The binder covers a surface of helices, strands and a histidine- and proline-rich loop on CmpR, an HTH-type transcriptional activator from Gammaproteobacteria. All structures and binding effects described here are computed, not measured.

Target sequence: MKEINQKRLAYFYEAVALGTIRAAADKLDVAPSAVSRQIAQLEEELACILIERHRKGVRTTEAGKLLLHYYRESISNEEVCLSELQALRGLKSGHIALAIGEGFIGDIMSIALPQFQALYPDITLSLHIAGSNELIRRVQEDEAHIGVLFHPPHNQKLRSHEISSHPLCAIVPPSHPLVHLNRPIELEEILPYPIALQEAEFGVRQLIAVAEFKHRVRLSPSITVNSFSLLKEYVRSNMGITILPEFVVRRELEDGHVISLPIIDPILCSGEVHLVTRLGRQLTEAPLALLKHLQAWIRDFHL

Starting binder, 69 residues: DLRFRVEAMDDDGDGLFTLEDDGNQYEFFVSGDQVRFLTNYDAEDRDELRDLFANFYRRFRRYIRRRRR

Here is the predicted structure of the unmutated complex.
Amino acid sequence: MKEINQKRLAYFYEAVALGTIRAAADKLDVAPSAVSRQIAQLEEELACILIERHRKGVRTTEAGKLLLHYYRESISNEEVCLSELQALRGLKSGHIALAIGEGFIGDIMSIALPQFQALYPDITLSLHIAGSNELIRRVQEDEAHIGVLFHPPHNQKLRSHEISSHPLCAIVPPSHPLVHLNRPIELEEILPYPIALQEAEFGVRQLIAVAEFKHRVRLSPSITVNSFSLLKEYVRSNMGITILPEFVVRRELEDGHVISLPIIDPILCSGEVHLVTRLGRQLTEAPLALLKHLQAWIRDFHL
Amino acid sequence: DLRFRVEAMDDDGDGLFTLEDDGNQYEFFVSGDQVRFLTNYDAEDRDELRDLFANFYRRFRRYIRRRRR
């Protein structure tokens, strides 16, 4: 039994992760035959079949699953070791990748991150903004250490460290007819008015779709967008309404550019923010410090 | 005393379900392989509720498969 060749293991990992030899070759900037050779040599060295080739690509074997787990754990352990070596010198440094929904940007950039960076000035951050499915994927595949999600589906591969309640509300221009009701509104009272909503991959839109399912209604947005900023501009331009948690429009509420109206609907009121990591991942000191900081921020993060 | 109710379901298999346990009601939405919890509850209760729902949902899916034969 020989040692595990880490370079060959990376080739195997990419082929399985991307689903084809050709995709892995493109990412690694090598010929497809080079990827195949590295995997074949790894299989020979370990006396195991690690991939099965099919008409549409490759799949991993049970032996291959063991090596993928080992590879991920090896990378995680290296990160921990490097962090501990830096701690011996008294340095608080490192890099944190955060996968976060666009709706959280206002509060995270004005409160949570400035406080964190004041405490840890040598830690660098990268923030990735996307729809819910891509954010979940990045956390699950260790491309991000931490995720901040709105009302994700239950996922056995993720651990929720903090959950906070954030009902969806109607966000309307101050001149909108619904403002004069001076009461919480029913979902059906929104139907006569122009509305903008996000695309289906966004957590807010997915929760709205559940309410549409239960009430057997369709909101029929006149504009569908992939950005919270565009929803804010739609409402501020007096084109119609949208449906969002209040934290998304906190500045606009404070400035009086929009009005928030509560919606009487248990499904829309069930909205939650989740702080997540991949289940079983060992976090180094830097991501762990940010996780604790964000837990406190989300716990205190109310309407 | 546990009760499982189907509140709504469409032809595509999307569905809204309720578990009732000693007067408490817990709502779930299922679409494809995804389950969303629609009742705000403490994190400690989620694993138990997930296991209870999974057991009832599995039995429900077997029942539907038999009737489609």
């Amino acid at each position: 039994m020989k040692e595990i060749n880490q370079k060959r293991l990376a080739y195997f990992y990419e082929a399985v992760a991307l689903g084809t030899i050709r995709a892995a070759a493109d990412k690694l900037d090598v010929a497809p035959s080079a990827v195949s050779r590295q995997i074949a040599q790894l299989e020979e060295e370990l006396a195991c079949i690690l991939i099965e080739r099919h008409r549409k690509g490759v799949r991993t074997t049970e032996a291959g699953k063991l090596l993928l787990h080992y590879y991920r754990e090896s990378i995680s352990n290296e990160e921990v070791c490097l962090s501990e070596l830096q701690a011996l010198r008294g340095l608080k440094s490192g890099h944190i990748a955060l996968a976060i929904g666009e709706g959280f940007i206002g509060d995270i950039m004005s409160i949570a991150l400035p406080q964190f960076q004041a405490l840890y000035p040598d830690i660098t951050l990268s923030l990735h903004i996307a729809g819910s499915n891509e954010l979940i994927r990045r956390v699950q595949e260790d491309e991000a250490h931490i995720g901040v999600l709105f009302h994700p589906p239950h996922n056995q591969k993720l651990r929720s460290h903090e959950i906070s309640s954030h009902p969806l509300c109607a966000i309307v221009p101050p001149s909108h007819p619904l403002v004069h009701l001076n009461r919480p509104i029913e979902l059906e009272e929104i139907l006569p008015y122009p509305i903008a909503l996000q695309e289906a991959e966004f957590g807010v839109r997915q929760l709205i779709a559940v309410a549409e399912f239960k009430h057997r209604v369709r909101l029929s947005p006149s504009i569908t967008v992939n950005s919270f900023s565009l929803l804010k501009e739609y409402v501020r331009s007096n084109m119609g309404i949208t449906i969002l948690p209040e934290f998304v429009v906190r500045r606009e509420l404070e400035d009086g550019h929009v009005i928030s109206l509560p919606i009487i609907d248990p499904i829309l009121c069930s909205g939650e923010v989740h702080l997540v990591t991949r289940l079983g991942r060992q976090l180094t000191e830097a991501p762990l410090a940010l996780l604790k900081h964000l837990q406190a921020w989300i716990r205190d993060f109310h309407l | 005393d546990l009760r499982f109710r189907v509140e709504a379901m469409d032809d595509d298999g999307d569905g809204l379900f309720t578990l009732e346990d000693d007067g408490n009601q817990y709502e779930f939405f299922v679409s494809g392989d995804q389950v969303r919890f629609l009742t705000n509850y403490d994190a400690e209760d989620r694993d138990e509720l997930r296991d209870l729902f999974a057991n009832f949902y599995r039995r429900f899916r077997r029942y539907i498969r038999r009737r489609r034969r």

Residues numbered above 150 belong to the target, and the others named here to the binder. Each mutant is made from the best design so far, and a swap is kept only where stated.

Problem. Binder V35, on strand 4, makes a backbone-to-backbone hydrogen bond with target H154. Is the V35H mutant predicted to bind more tightly than the starting design?

Solution. No, predicted binding is weaker. Histidine keeps the hydrogen bond and adds packing against H154, so the contacts do not explain the loss. Valine's greater preference for strands may matter.

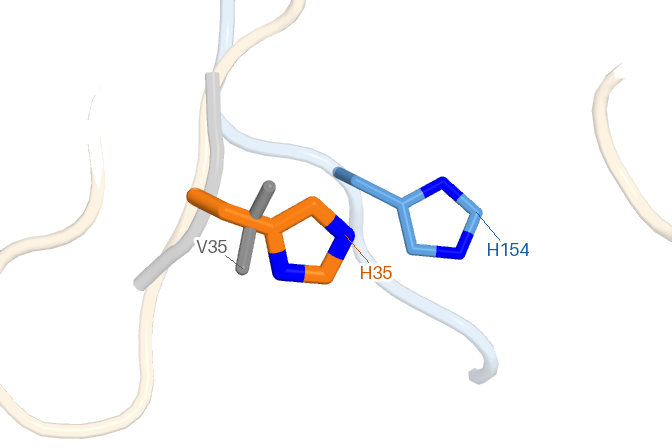
V35H beside target H154, with the old side chain gray, the new one orange and the target blue. Dashes in these pictures mark polar contacts in a single prediction; the discussion ignores those that don't recur across predictions.

Problem. Binder R36, on strand 4, lies against target H151, P153 and Q206 and hydrogen-bonds to Q206. What does R36M do to predicted affinity?

Solution. It leaves it about the same. Methionine touches H151, Q206 and L207, while binder N40 gains contact with S270. Nonpolar packing may make up for the lost hydrogen bond.

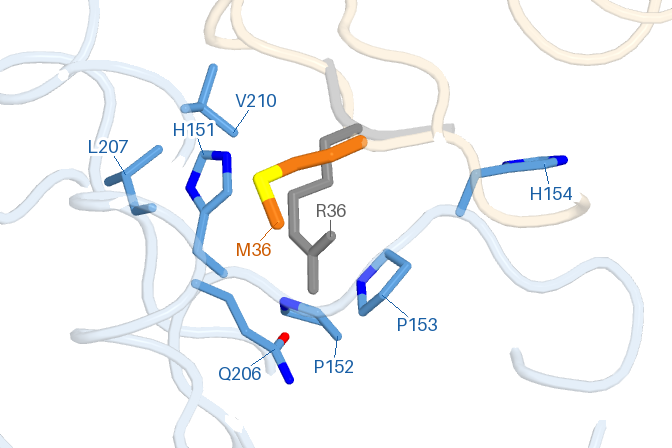
R36M among target H151 to H154, Q206, L207 and V210.

Problem. Binder A8, on strand 1, rests on target F213. Is A8Q predicted to be beneficial, detrimental or neutral?

Solution. Beneficial, and the swap is kept. Glutamine hydrogen-bonds to the backbone of F213 and touches both F213 and K214, while binder V35 gains packing against H154. The longer side chain probably helps by reaching a polar partner that alanine cannot use.

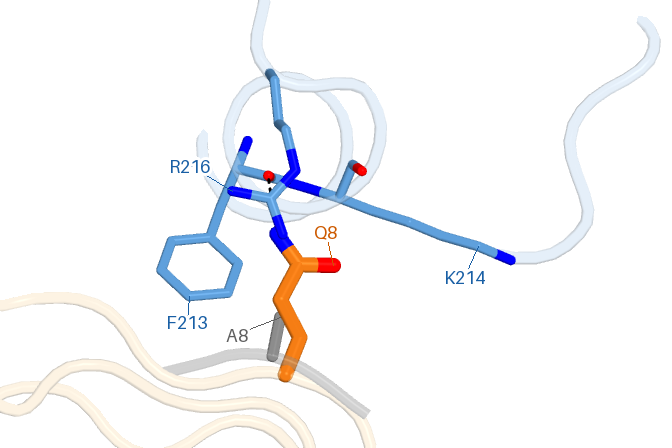
A8Q with target F213, K214 and R216.

Problem. Binder D10, on strand 1, also touches target F213. Is the D10S mutant expected to bind more tightly than the best design so far?

Solution. No, predicted binding is essentially unchanged. Serine still meets F213, suggesting that this contact does not need a negative charge.

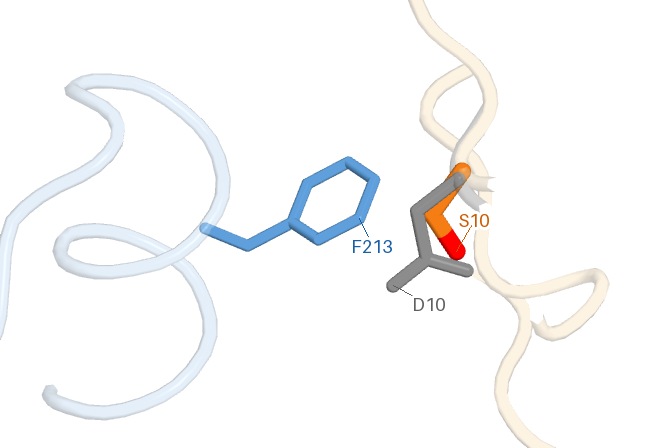
D10S beside target F213.

Problem. Binder N40, in a loop, sits against target S270 and hydrogen-bonds to its backbone and to E272. What does N40R do to computed affinity?

Solution. It makes little difference. Arginine touches S165 and hydrogen-bonds to it and to the backbone of C269, while binder A43 replaces R46 against I163. One set of polar contacts seems to be traded for another of similar worth.

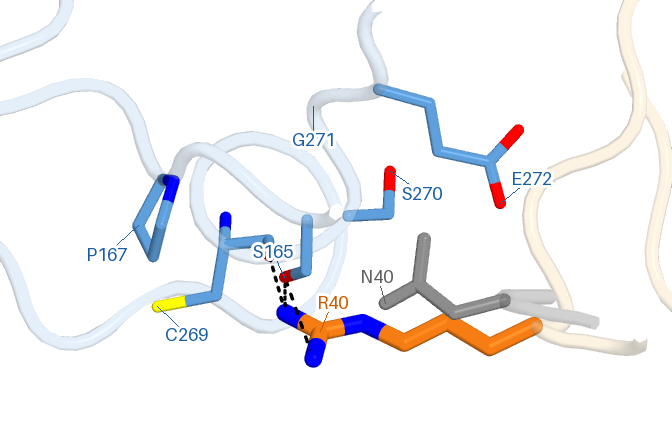
N40R with target S165, P167 and C269 to E272.

Problem. Binder R36 retains its earlier contacts and now also hydrogen-bonds to the backbone of target H151. Which prediction fits R36E: beneficial, detrimental or neutral?

Solution. Strongly detrimental. The mutant cannot be placed reliably on the target, so its contacts are unknown. Since methionine is tolerated, losing the positive charge is an unlikely cause. More plausibly, a short acidic side chain packs poorly here and is costly to take out of water.

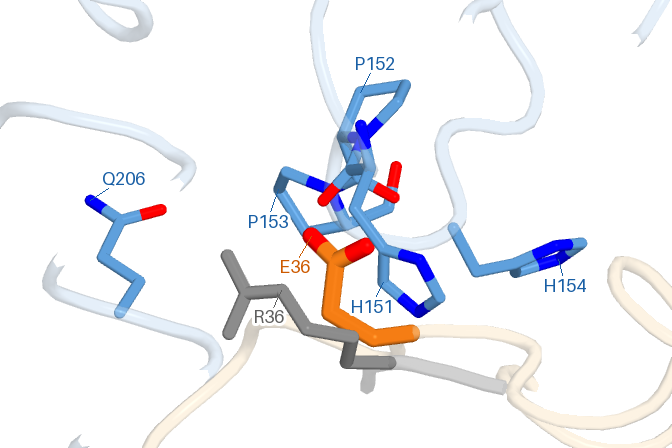
R36E overlaid on the earlier pose, with target H151 to H154 and Q206.

Problem. Binder L38, in the loop after strand 4, nestles against target V210 and I267. Does the L38E mutant bind more tightly in the model?

Solution. No, modelled binding is far weaker, and no dependable arrangement of the complex emerges. Valine and isoleucine offer a carboxylate no polar partner, which probably makes it a poor substitute for leucine.

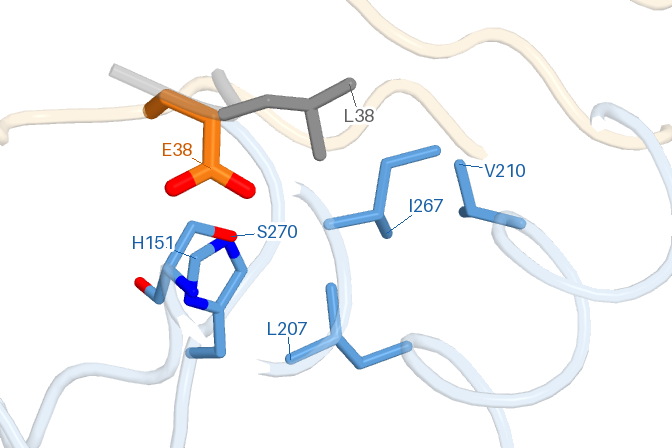
L38E overlaid on the earlier pose, with target H151, L207, V210, I267 and S270.

Problem. Binder L16, on strand 2, leans on target F213 and K214. What does L16R do to predicted affinity?

Solution. It reduces it sharply, leaving the binder's position uncertain. Arginine likely disrupts the nonpolar fit against F213 and brings a positive charge close to that of K214.

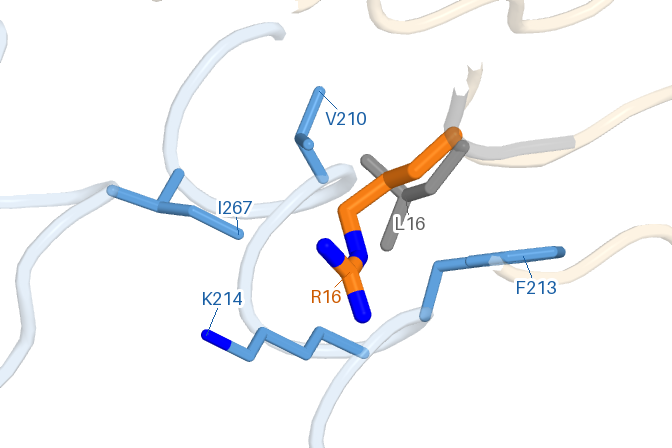
L16R overlaid on the earlier pose, with target V210, F213, K214 and I267.

Problem. Binder R36 still touches target H151, P153 and Q206, with hydrogen bonds to Q206 and the H151 backbone. Is R36W computed to be beneficial, detrimental or neutral?

Solution. Beneficial, and it joins A8Q in the best design so far. Tryptophan lies against P153 and Q206 without arginine's hydrogen bonds. Aromatic rings often pack well on proline, and a site that rewards broad packing would also account for tolerating methionine and rejecting glutamate.

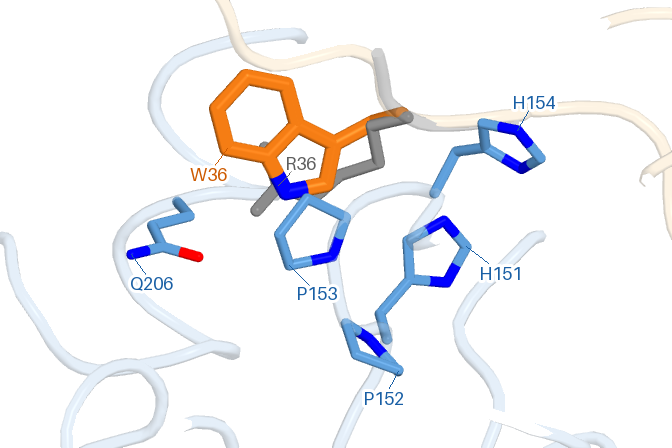
R36W with target H151 to H154 and Q206.

Problem. Binder R46, on helix 1, touches target I163 and forms a salt bridge with E272. Is the R46K mutant predicted to bind more tightly?

Solution. No, predicted binding is weaker. Lysine keeps the I163 contact but loses the salt bridge. The charge is the same, so arginine's reach and broad hydrogen-bonding tip may be what counts.

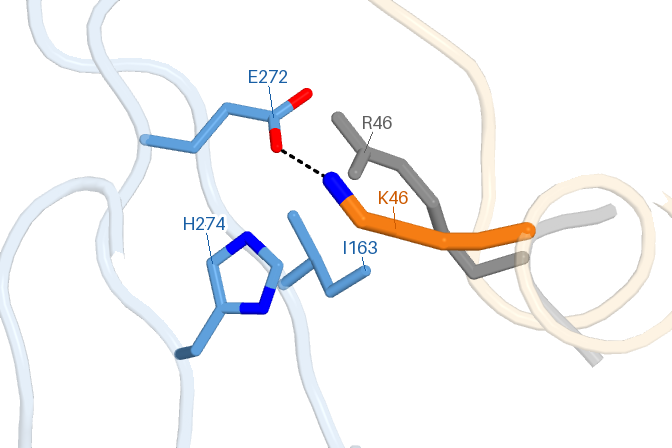
R46K with target I163, E272 and H274, the old binder overlaid on the new pose.

Problem. Binder F29, on strand 3, presses against target V210 and F213. What does F29I do to modelled affinity?

Solution. It lowers it greatly, and no trustworthy bound structure results. Being hydrophobic is apparently not enough: the shorter, branched isoleucine probably cannot cover these residues as the flat ring does.

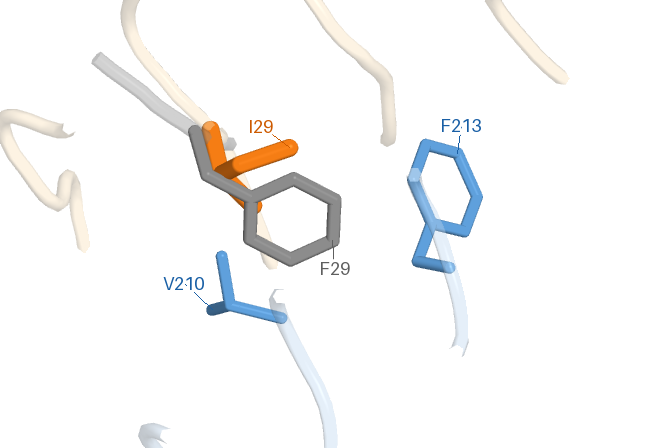
F29I with target V210 and F213.

Problem. Binder D12, in a loop, has no stable contact with the target. Is the expected effect of D12N beneficial, detrimental or neutral?

Solution. Beneficial, and it is carried forward with A8Q/R36W. Asparagine has no stable target contact either, so the contacts give no explanation. Removing a charge from this acidic stretch might help the loop settle.

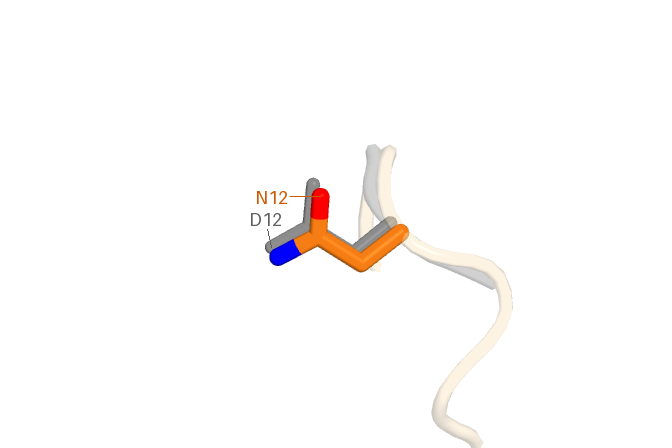
D12N, with no target residue close enough to draw.

Problem. Binder M9, on strand 1, only grazes target F213. Is the M9A mutant computed to bind more tightly than the best design so far?

Solution. No, computed binding is weaker. Alanine grazes F213 too, but binder Y57, on helix 1, loses its hydrogen bond and packing with H154. The effect may be indirect, through the way the binder folds or sits.

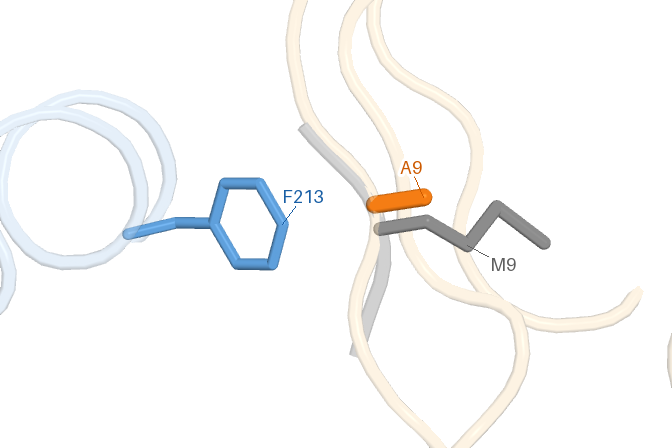
M9A beside target F213.

Problem. Binder D11, in the loop after strand 1, makes no lasting target contact. What does D11E do to predicted affinity?

Solution. It reduces it. Glutamate likewise finds no lasting partner. Elsewhere, binder Q8 loses contact with R216 and Y57 with H154, while F37 gains packing against H154 and R50 a hydrogen bond to the L158 backbone. A changed loop shape may shift the binder, though no direct contact shows why.

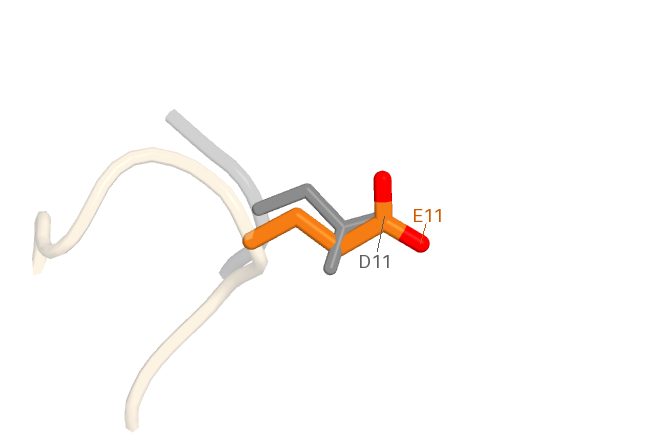
D11E, with no target residue near enough to show.

Problem. Binder L49, on helix 1, does not consistently touch the target. Which prediction fits L49A: beneficial, detrimental or neutral?

Solution. Detrimental. Alanine makes no consistent contact either. Binder Y57 again loses its hold on H154, which F37 and R50 now lie against. Leucine may support the helix from within the binder, helping to position Y57.

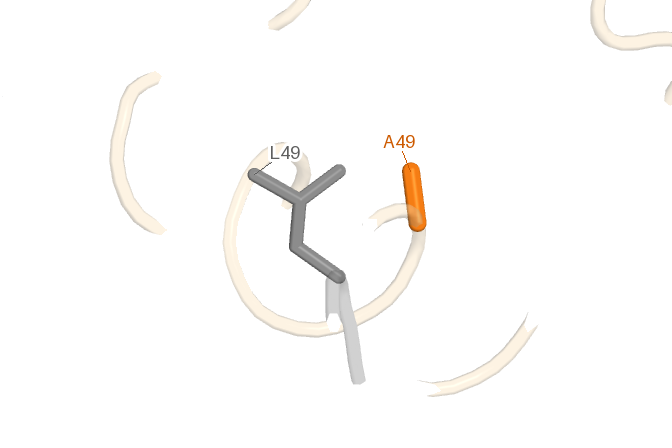
L49A, with no target residue within drawing range.

Problem. In the best design so far, binder R46 now sits near the like-charged target R159. Is the R46H mutant expected to bind more tightly?

Solution. No, it is expected to bind more weakly. Histidine touches I163 and H274, binder D47 forms a salt bridge with R159, and F37 and R50 meet H154, but Y57 loses its contacts with H154. That loss may outweigh the apparent gains. As with lysine, a shorter replacement may seat the helix less well.

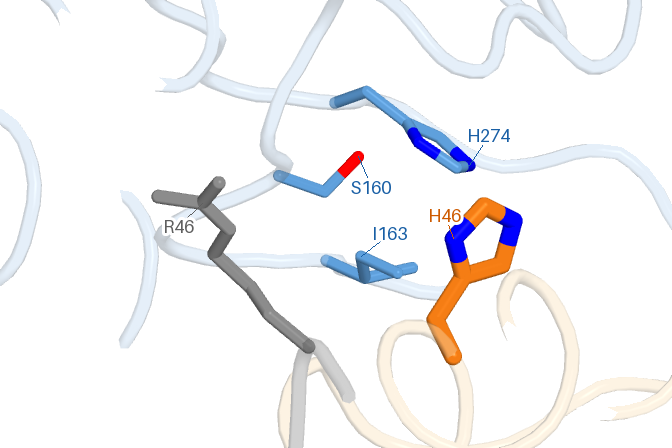
R46H with target S160, I163 and H274, the old binder overlaid on the new pose.

The best design overall is A8Q/D12N/R36W, predicted to be far better than the start and to form a confidently modelled interface.

Final sequence: DLRFRVEQMDDNGDGLFTLEDDGNQYEFFVSGDQVWFLTNYDAEDRDELRDLFANFYRRFRRYIRRRRR

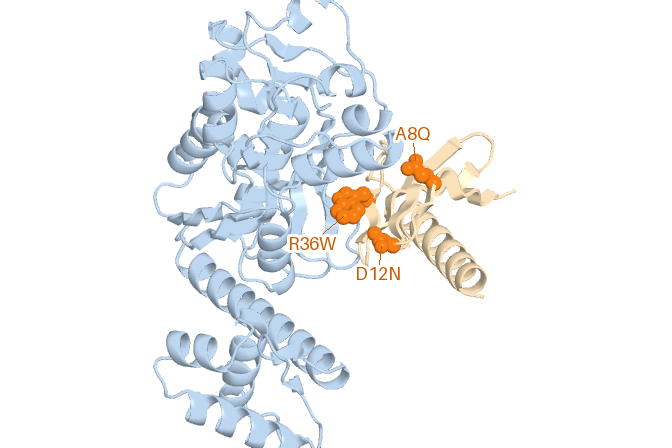
The final complex, with the target pale blue, the binder pale orange and the side chains of A8Q/D12N/R36W as orange spheres.

The predictions favor a nonpolar center over target V210, F213 and I267, supplied by binder L16, L38 and the aromatic F29. Beside it, they favor glutamine at position 8 to reach the F213 backbone. Along the target's H151 to H154 loop, the preferred design has backbone hydrogen bonds from V35 and F37, a large aromatic at 36 against P153 and Q206, and Y57 against H154, although Y57 itself is never swapped. Arginine is preferred to lysine or histidine at 46, and asparagine to aspartate at 12, while positions 10 and 40 tolerate the polar alternatives tried.

The predictions argue most strongly against arginine at 16, glutamate at 36 or 38, and isoleucine at 29. They also disfavor histidine at 35, lengthening D11, and trimming M9 or L49, even though these last three have little or no contact with the target.